Designing a minibinder against a HAD family hydrolase

Our target is a HAD family hydrolase from Mycobacteriaceae, with this sequence: MTWTCVLFDLDGTIANSAKNITESFAATLNELGLPVPAPDALRTWVGPPPAETFRVRFGFDDAAAEHARQLYRKHYQRIGNADIRPFDEVLPALEALAQQDIPMAVATSKPEHTAVEVLGRLGLARYFVTVSGASRDETISDKASIVGEALRRLTADGVDTSNPVMVGDRLHDVLGAAEHGVPTILVDWGYGEPVEHARALVTVGSADALTETLLGR

We start from this 93-residue minibinder: MARRSGRGRGRALTPAEERERQIVRAMLKRRIAQLEREIPRMTDPKERFMAKIRLQHFKFQLELANQGDYIVILEMHDGMEQWDRKEAARRRR

This is the structural model for those sequences.
């Protein structure tokens, strides 16, 4: 099987970013006057847009979720990205795809400008034709819209998008890509729970397995 | 073969999990009752909005605990204990 381009999620797939994300959630909950779960529980919240997390896990209505999202973004900006490191498991696959001239893009629910900053800091921006992320105000942050925009930009750049594949770590990657008929490979080193893996094309746990799956072996 | 009803998603609770559910429900009911008494007396609109957010959350969590959602039960119990310890450390007048 030969993929014509590859879309990657950022947090939990490329970027080991649980620390700053979970600290941002913890600070937000503390400011709201709510109990703060243990860090291991907070790691399972990484991936989806923060407003969705507040609606789904906290039962917030739209006004409460938006308020919590603004607090989350304030704390995220204060905490910053300095401690983010790449996952070692993904790096050989990025290099292998680049050596085969297979185009790559990022499709992330993180605000796009923040995603560009993170990739630049990690020295990984050079791998990607485009970085598609959430709007600055996060009014467009659903994975399906972000995947669609990534594919549109790739096509506009002359990339063959006739057989794309998504690489992510969460169910939202699977469902968002599926809206465009794009299958998803899940990585098990990220932040998803095991129950999320059932709808993936395949779940991989190593650099070698990911590379083999992406290069058609 | 032993099956463990653990921290995963499920509806069946062990006796230990049922005990935790009862503890969490009691904690949530106490917080809800406190907020319901306080909110009508709040005059600062910002403070009242924040309190209503907390009330909204605790009512949602009580509903999940009533349904036996084990993951929520564990997360809430741990977070409540840590938060209460921090408030006790701040007990100055």
């Amino acid at each position: 099987m030969t993929w014509t381009c590859v879309l990657f999620d950022l947090d939990g797939t490329i970027a080991n970013s649980a620390k700053n994300i979970t600290e941002s959630f913890a600070a937000t909950l503390n400011e709201l006057g709510l109990p703060v779960p243990a860090p291991d529980a907070l790691r399972t919240w990484v991936g989806p847009p923060p407003a969705e997390t507040f609606r789904v896990r906290f039962g917030f209505d739209d006004a409460a979720a938006e308020h919590a999202r603004q607090l989350y973004r304030k704390h995220y900006q204060r905490i910053g990205n300095a401690d983010i490191r790449p996952f070692d498991e993904v790096l050989p696959a990025l290099e292998a795809l680049a050596q085969q001239d297979i185009p790559m893009a990022v499709a992330t629910s993180k605000p796009e400008h923040t995603a560009v900053e993170v990739l630049g800091r990690l020295g990984l921006a050079r791998y990607f034709v485009t970085v598609s992320g959430a709007s600055r105000d996060e009014t467009i942050s659903d994975k399906a819209s972000i995947v669609g925009e990534a594919l549109r930009r790739l096509t506009a750049d002359g990339v063959d998008t006739s057989n794309p594949v998504m690489v992510g770590d969460r169910l939202h990657d699977v469902l968002g890509a599926a809206e465009h008929g794009v299958p998803t490979i899940l990585v098990d080193w990220g932040y998803g729970e095991p129950v999320e893996h059932a709808r993936a094309l395949v779940t991989v746990g190593s650099a070698d397995a990911l590379t083999e799956t992406l290069l058609g072996r | 073969m032993a099956r463990r009803s653990g921290r995963g998603r499920g509806r069946a609770l062990t006796p230990a999990e049922e005990r935790e559910r009862q503890i969490v429900r009691a904690m949530l009911k106490r917080r809800i009752a406190q907020l319901e008494r306080e909110i009508p007396r709040m005059t600062d609109p910002k403070e009242r909005f924040m309190a209503k957010i907390r009330l909204q959350h605790f009512k949602f969590q009580l509903e999940l605990a009533n349904q036996g959602d084990y993951i929520v039960i564990l997360e809430m119990h741990d977070g409540m204990e840590q938060w209460d310890r921090k408030e006790a450390a701040r007990r100055r007048r």

Every structure and every gain or loss in binding described here is a computed prediction, not a measurement.

We begin with Gly79Tyr, in the binder's third helix, where the glycine only grazes Pro35 and Val36 in a target loop. Predicted binding is essentially unchanged, so the starting design remains the incumbent, our best so far. The tyrosine rests against target Pro35, but binder Phe58 and Glu75 lose packing contacts, which may cancel any gain.

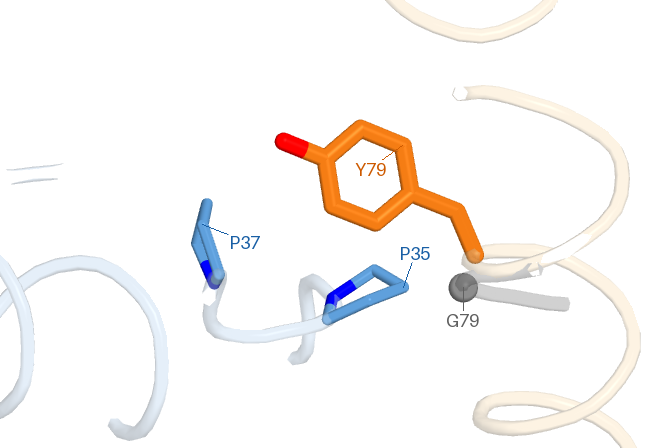
Gly79Tyr, with the old binder laid onto the new pose, the old residue in gray, the new one in orange and target Pro35 and Pro37 in blue. In every panel, a dashed line is a polar contact in that particular model; the text follows the consensus of the predictions, so the two can differ.

Next comes Phe60Ile, in the second helix, where the binder's ring lies against target Arg57, Phe58 and Gly59. This variant is predicted to bind much more weakly. It has no reliable placement on the target, perhaps because a short, branched side chain cannot cover that stretch.

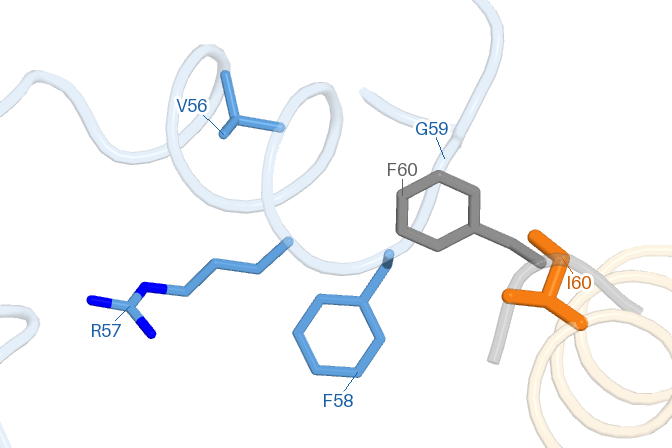
Binder change Phe60Ile beside target Val56, Arg57, Phe58 and Gly59.

Gln56Thr replaces a binder glutamine that leans on target Phe60 and hydrogen bonds to the backbone of target Asp61. The prediction is weaker binding. The new arrangement is uncertain, but threonine is probably too short to make the same bond.

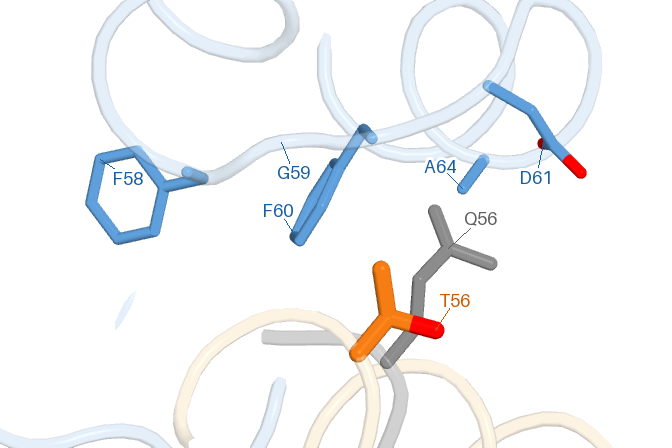
Binder change Gln56Thr with target Phe58, Gly59, Phe60, Asp61 and Ala64.

Now consider Arg54Asp. The binder's arginine runs along target Leu32, Gly33 and Leu34, and hydrogen bonds to the Leu32 backbone. The variant is expected to bind much more weakly, and no dependable pose emerges. Target Leu32 ends a helix, where exposed carbonyl oxygens likely suit a long, positive hydrogen bond donor far better than a short acid.

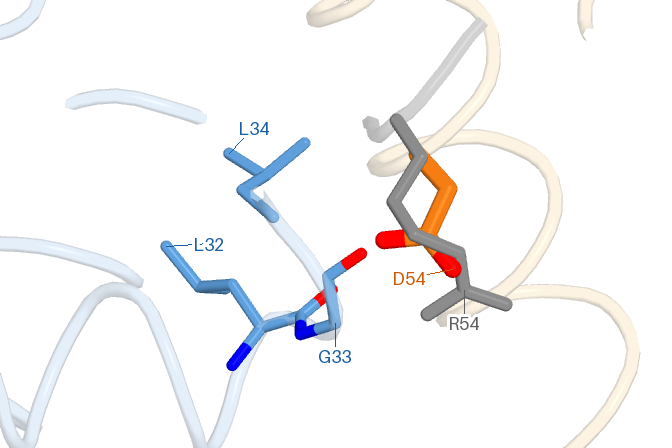
Arg54Asp, laid onto the earlier design's pose, with target Leu32, Gly33 and Leu34.

Val72Ala trims a residue in the binder's third helix that has no lasting contact with the target. It is predicted to bind more tightly, and becomes the incumbent. Alanine makes no lasting contact either, so the contacts do not explain the gain.

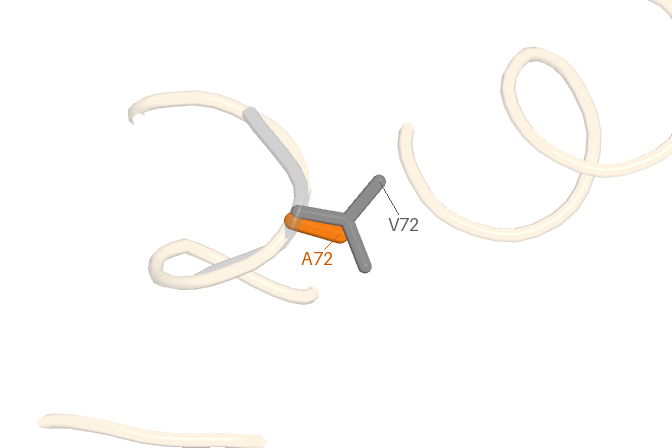
Val72Ala, with no target residue close enough to draw.

Building on that design, we have Met50Ser, where the binder's methionine sits against target Leu32. Modelled binding is weaker. The binder cannot be placed with confidence, and a small, polar serine presumably leaves the greasy leucine poorly covered.

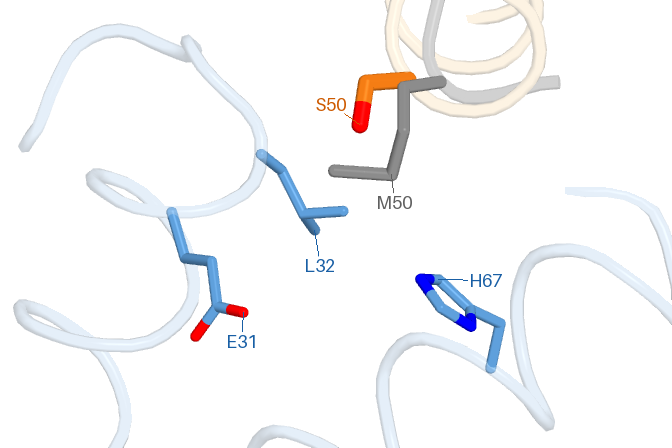
Met50Ser near target Glu31, Leu32 and His67.

Phe58Met exchanges the binder ring that meets target Leu34 and Pro35 for a flexible chain. The variant is predicted to bind more weakly. Methionine finds no stable contact and the binder shifts, bringing its Gln82 to target Pro35 and Val36 and its Lys86 to target Leu34. These additions apparently cannot replace the ring.

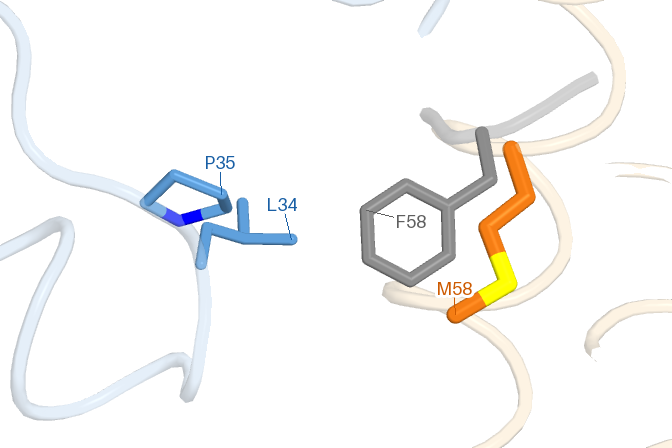
Binder change Phe58Met with target Leu34 and Pro35.

His77Tyr takes us back to the binder's third helix, to a histidine with no consistent target contact. Predicted binding is much tighter, and we carry the change forward. The tyrosine does not steadily touch the target itself, but binder His57 now meets target Phe60, and binder Met76 meets target Pro35. The effect may be indirect, through how the helices settle.

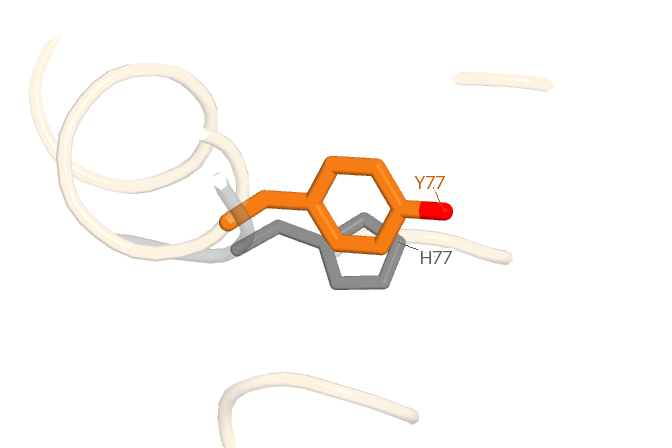
His77Tyr, with no target residue within drawing distance.

Ala16Glu puts a charge in the binder's first helix, where the alanine has no regular partner on the target. This variant is computed to bind much more weakly. Glutamate finds no partner either, yet the contacts just gained by binder His57 and Met76 disappear, as does a salt bridge between binder Glu75 and target Arg57. Perhaps the charge disturbs the binder's own fold.

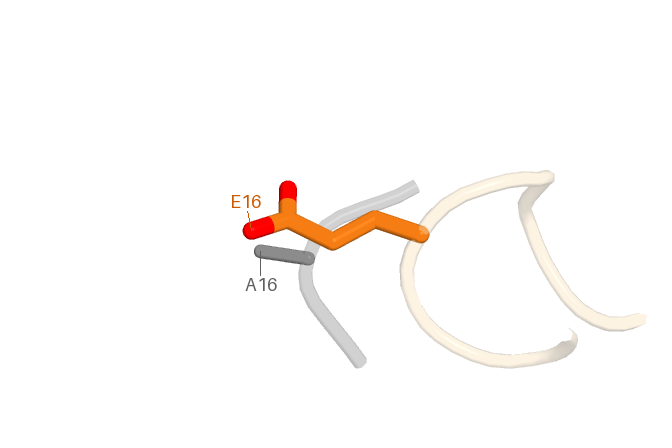
Ala16Glu, with no target residue near enough to show.

Gly79Phe revisits the binder glycine that brushes target Pro35 and Val36. The prediction is much weaker binding. The ring reaches target Pro35, but binder Phe58 loses that proline and binder His57 loses target Phe60, although a like-charge approach between binder Arg7 and target Arg57 also goes. As with tyrosine, bulk seems to displace existing packing. The greater cost here could reflect the different incumbent or the missing hydroxyl.

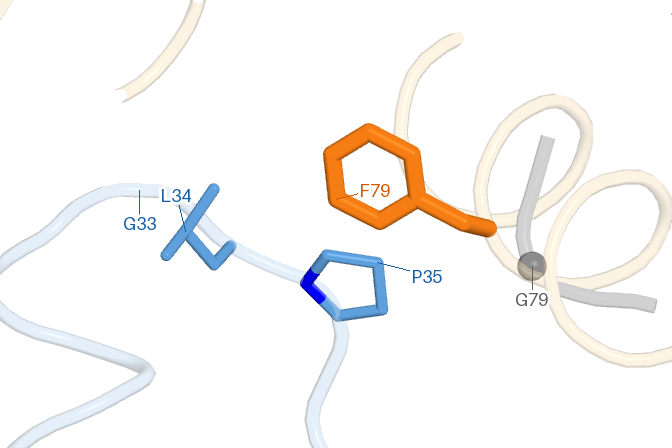
Gly79Phe, with the old binder laid onto the new pose, beside target Gly33, Leu34 and Pro35.

With Ile53Trp, we enlarge a binder residue nestled among target Leu32, Phe60, Ala64 and His67. The variant is expected to bind much more weakly. No trustworthy pose results, and the likely reason is that tryptophan overfills a largely hydrophobic hollow that accommodates isoleucine.

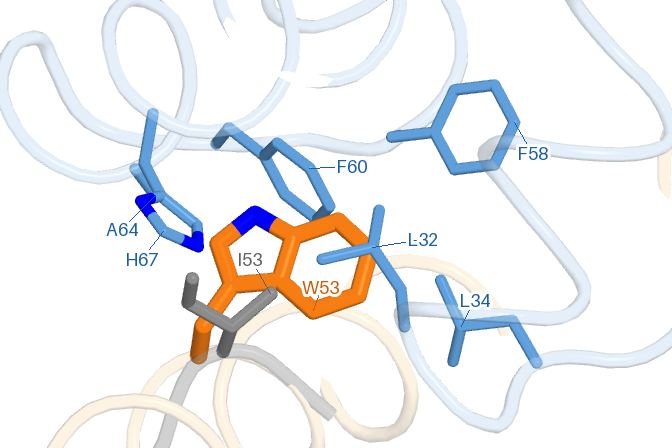
Ile53Trp, laid onto the earlier design's pose, with target Leu32, Leu34, Phe58, Phe60, Ala64 and His67.

His57Leu replaces a binder histidine that touches target Leu34, Phe58 and Phe60 and hydrogen bonds to the backbone of target Phe58. Modelled binding is much weaker, and the binder's position becomes uncertain. Leucine offers hydrophobic surface, but its side chain cannot hydrogen bond, which suggests that the polar link, the flat ring or both matter.

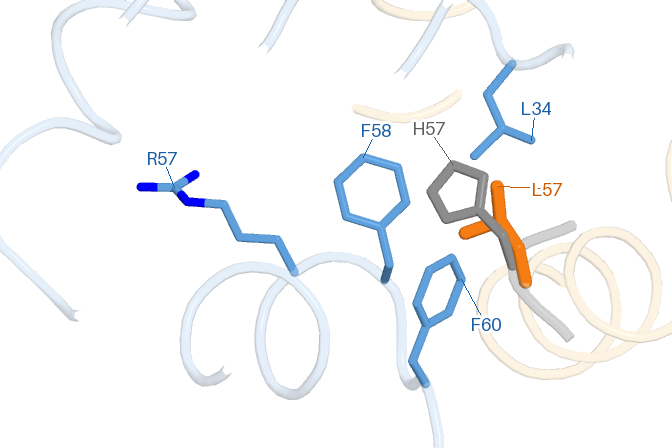
Binder change His57Leu among target Leu34, Arg57, Phe58 and Phe60.

Gln61Thr shortens a binder side chain that hydrogen bonds to the backbone of target Arg57. It is predicted to bind more tightly, and takes over as the incumbent. Threonine has no persistent target contact, binder His57 loses target Phe60, and binder Lys86 loses a hydrogen bond to target Asn30. Those losses do not explain the gain, though the glutamine's bond appears dispensable.

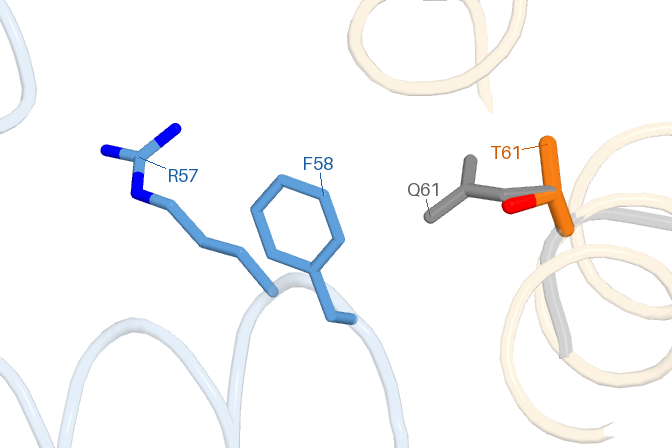
Binder change Gln61Thr beside target Arg57 and Phe58.

Phe58Ile puts a branched side chain in place of the binder ring lying on target Leu34 and Pro35. The computed binding is much weaker. Isoleucine fails to hold the target and the pose moves: binder Tyr77 reaches target Pro35, while binder Phe49, Arg54 and Glu75 lose packing. Together with the methionine result, this suggests that the loop prefers a broad aromatic face to hydrophobicity alone.

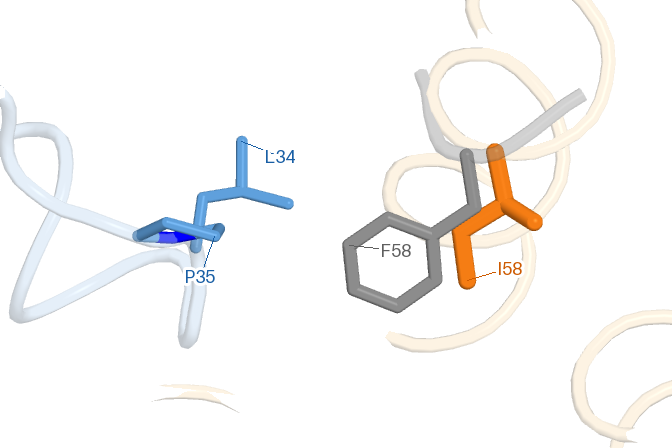
Binder change Phe58Ile next to target Leu34 and Pro35.

Arg54Glu returns to the binder arginine that spans target Leu32, Gly33 and Leu34 and bonds to the Leu32 backbone. This variant is predicted to bind much more weakly. Glutamate merely skims target Leu34, and the binder repositions, rearranging its third-helix contacts and lifting its Phe58 off the loop. Like aspartate, glutamate probably offers the carbonyl an unsuitable charge and no donor.

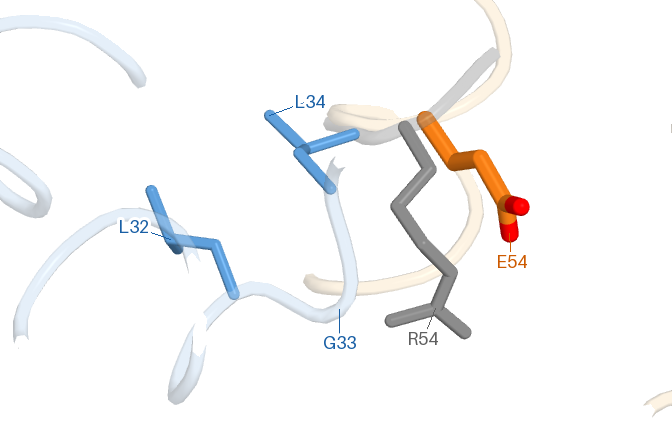
Arg54Glu alongside target Leu32, Gly33 and Leu34.

In Phe60Arg, the binder ring covering target Arg57, Phe58 and Gly59 becomes a long, charged chain. Predicted binding is weaker. The arginine still touches target Phe58 and Gly59 and bonds to the backbone of target Val56, while binder His57 trades its side-chain bond to target Phe58 for a backbone one. Reach may help arginine stay engaged where isoleucine could not, but it seems to cover the patch less well than a ring.

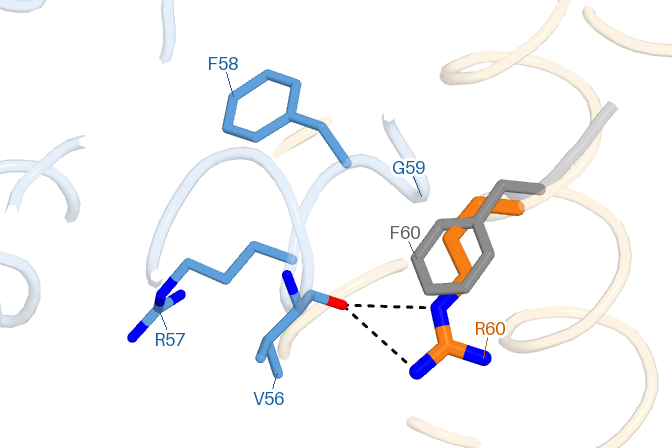
Binder change Phe60Arg with target Val56, Arg57, Phe58 and Gly59.

Arg54Lys keeps the positive charge where the binder's arginine lies along target Leu32 to Leu34 and bonds to the Leu32 backbone. The variant is expected to bind more weakly. Lysine retains target Gly33 and Leu34 but loses Leu32 and the hydrogen bond, and binder Phe49 leaves target Ala63. The penalty is milder than with the acids, so charge likely helps, with arginine's guanidinium group adding something more.

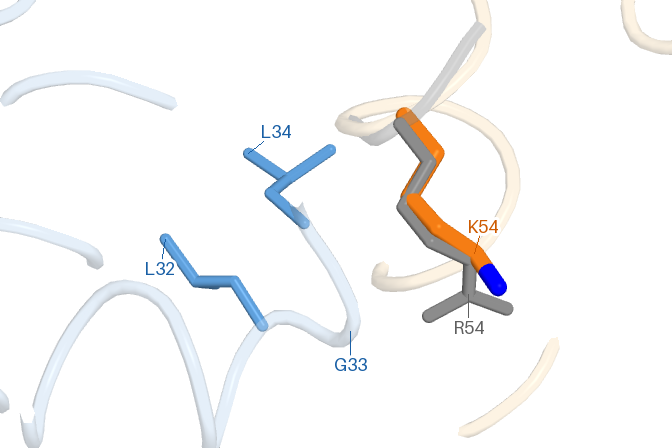
Arg54Lys near target Leu32, Gly33 and Leu34.

Glu75Gln neutralizes a binder glutamate that rests on target Pro37 and Trp45, hydrogen bonds to that tryptophan and forms a salt bridge with target Arg57. It is predicted to bind more weakly. Glutamine only grazes target Ala41, while binder Met76 and Asp78 lose target Pro35 and Ala38, respectively. The charge pair probably helps hold the third helix against the target.

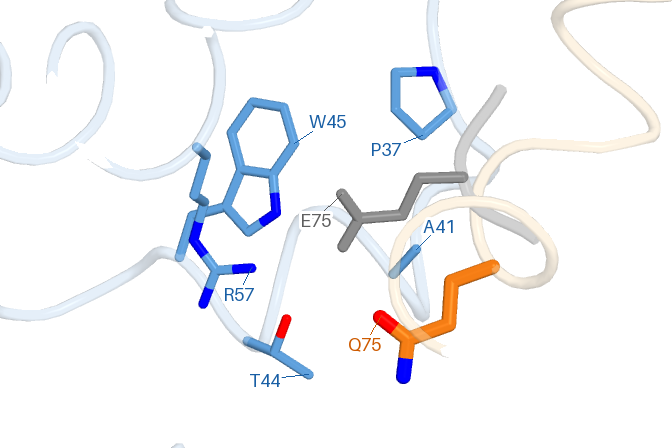
Glu75Gln with target Pro37, Ala41, Thr44, Trp45 and Arg57.

The best design overall is therefore Gln61Thr+Val72Ala+His77Tyr, which has a confidently modelled interface and is predicted to bind much more tightly than the start. Here is its sequence: MARRSGRGRGRALTPAEERERQIVRAMLKRRIAQLEREIPRMTDPKERFMAKIRLQHFKFTLELANQGDYIAILEMYDGMEQWDRKEAARRRR

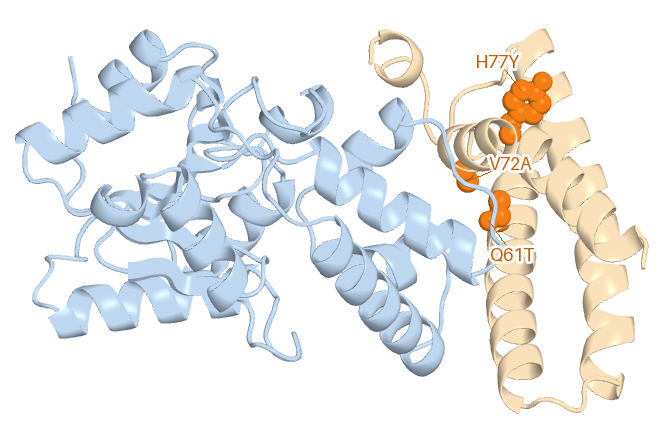
The whole final complex, with the target in pale blue, the binder in pale orange and the side chains that differ from the start as orange spheres.

So what does this target want from a binder? Along the binder's second helix, the predictions favor well-fitted hydrophobic groups: Met50 against target Leu32, a compact Ile53 in the neighboring hollow, an aromatic Phe58 on target Leu34 and Pro35, and an aromatic Phe60 across target Arg57 to Gly59. They also favor side chains that both pack and hydrogen bond to the target's backbone, with binder Arg54, Gln56 and His57 reaching target Leu32, Asp61 and Phe58, respectively. On the third helix, they prefer the negative charge of binder Glu75 beside target Trp45 and Arg57.

The predictions argue against acids at binder positions 16 and 54, tryptophan's bulk at 53, shorter side chains at 50 and 56, and giving up the rings at 57, 58 and 60. A ring at 79 is neutral at best. The predicted gains come from binder Thr61, Ala72 and Tyr77, none of which steadily touches the target, so the favored approach is to preserve the central contacts and adjust the residues around them.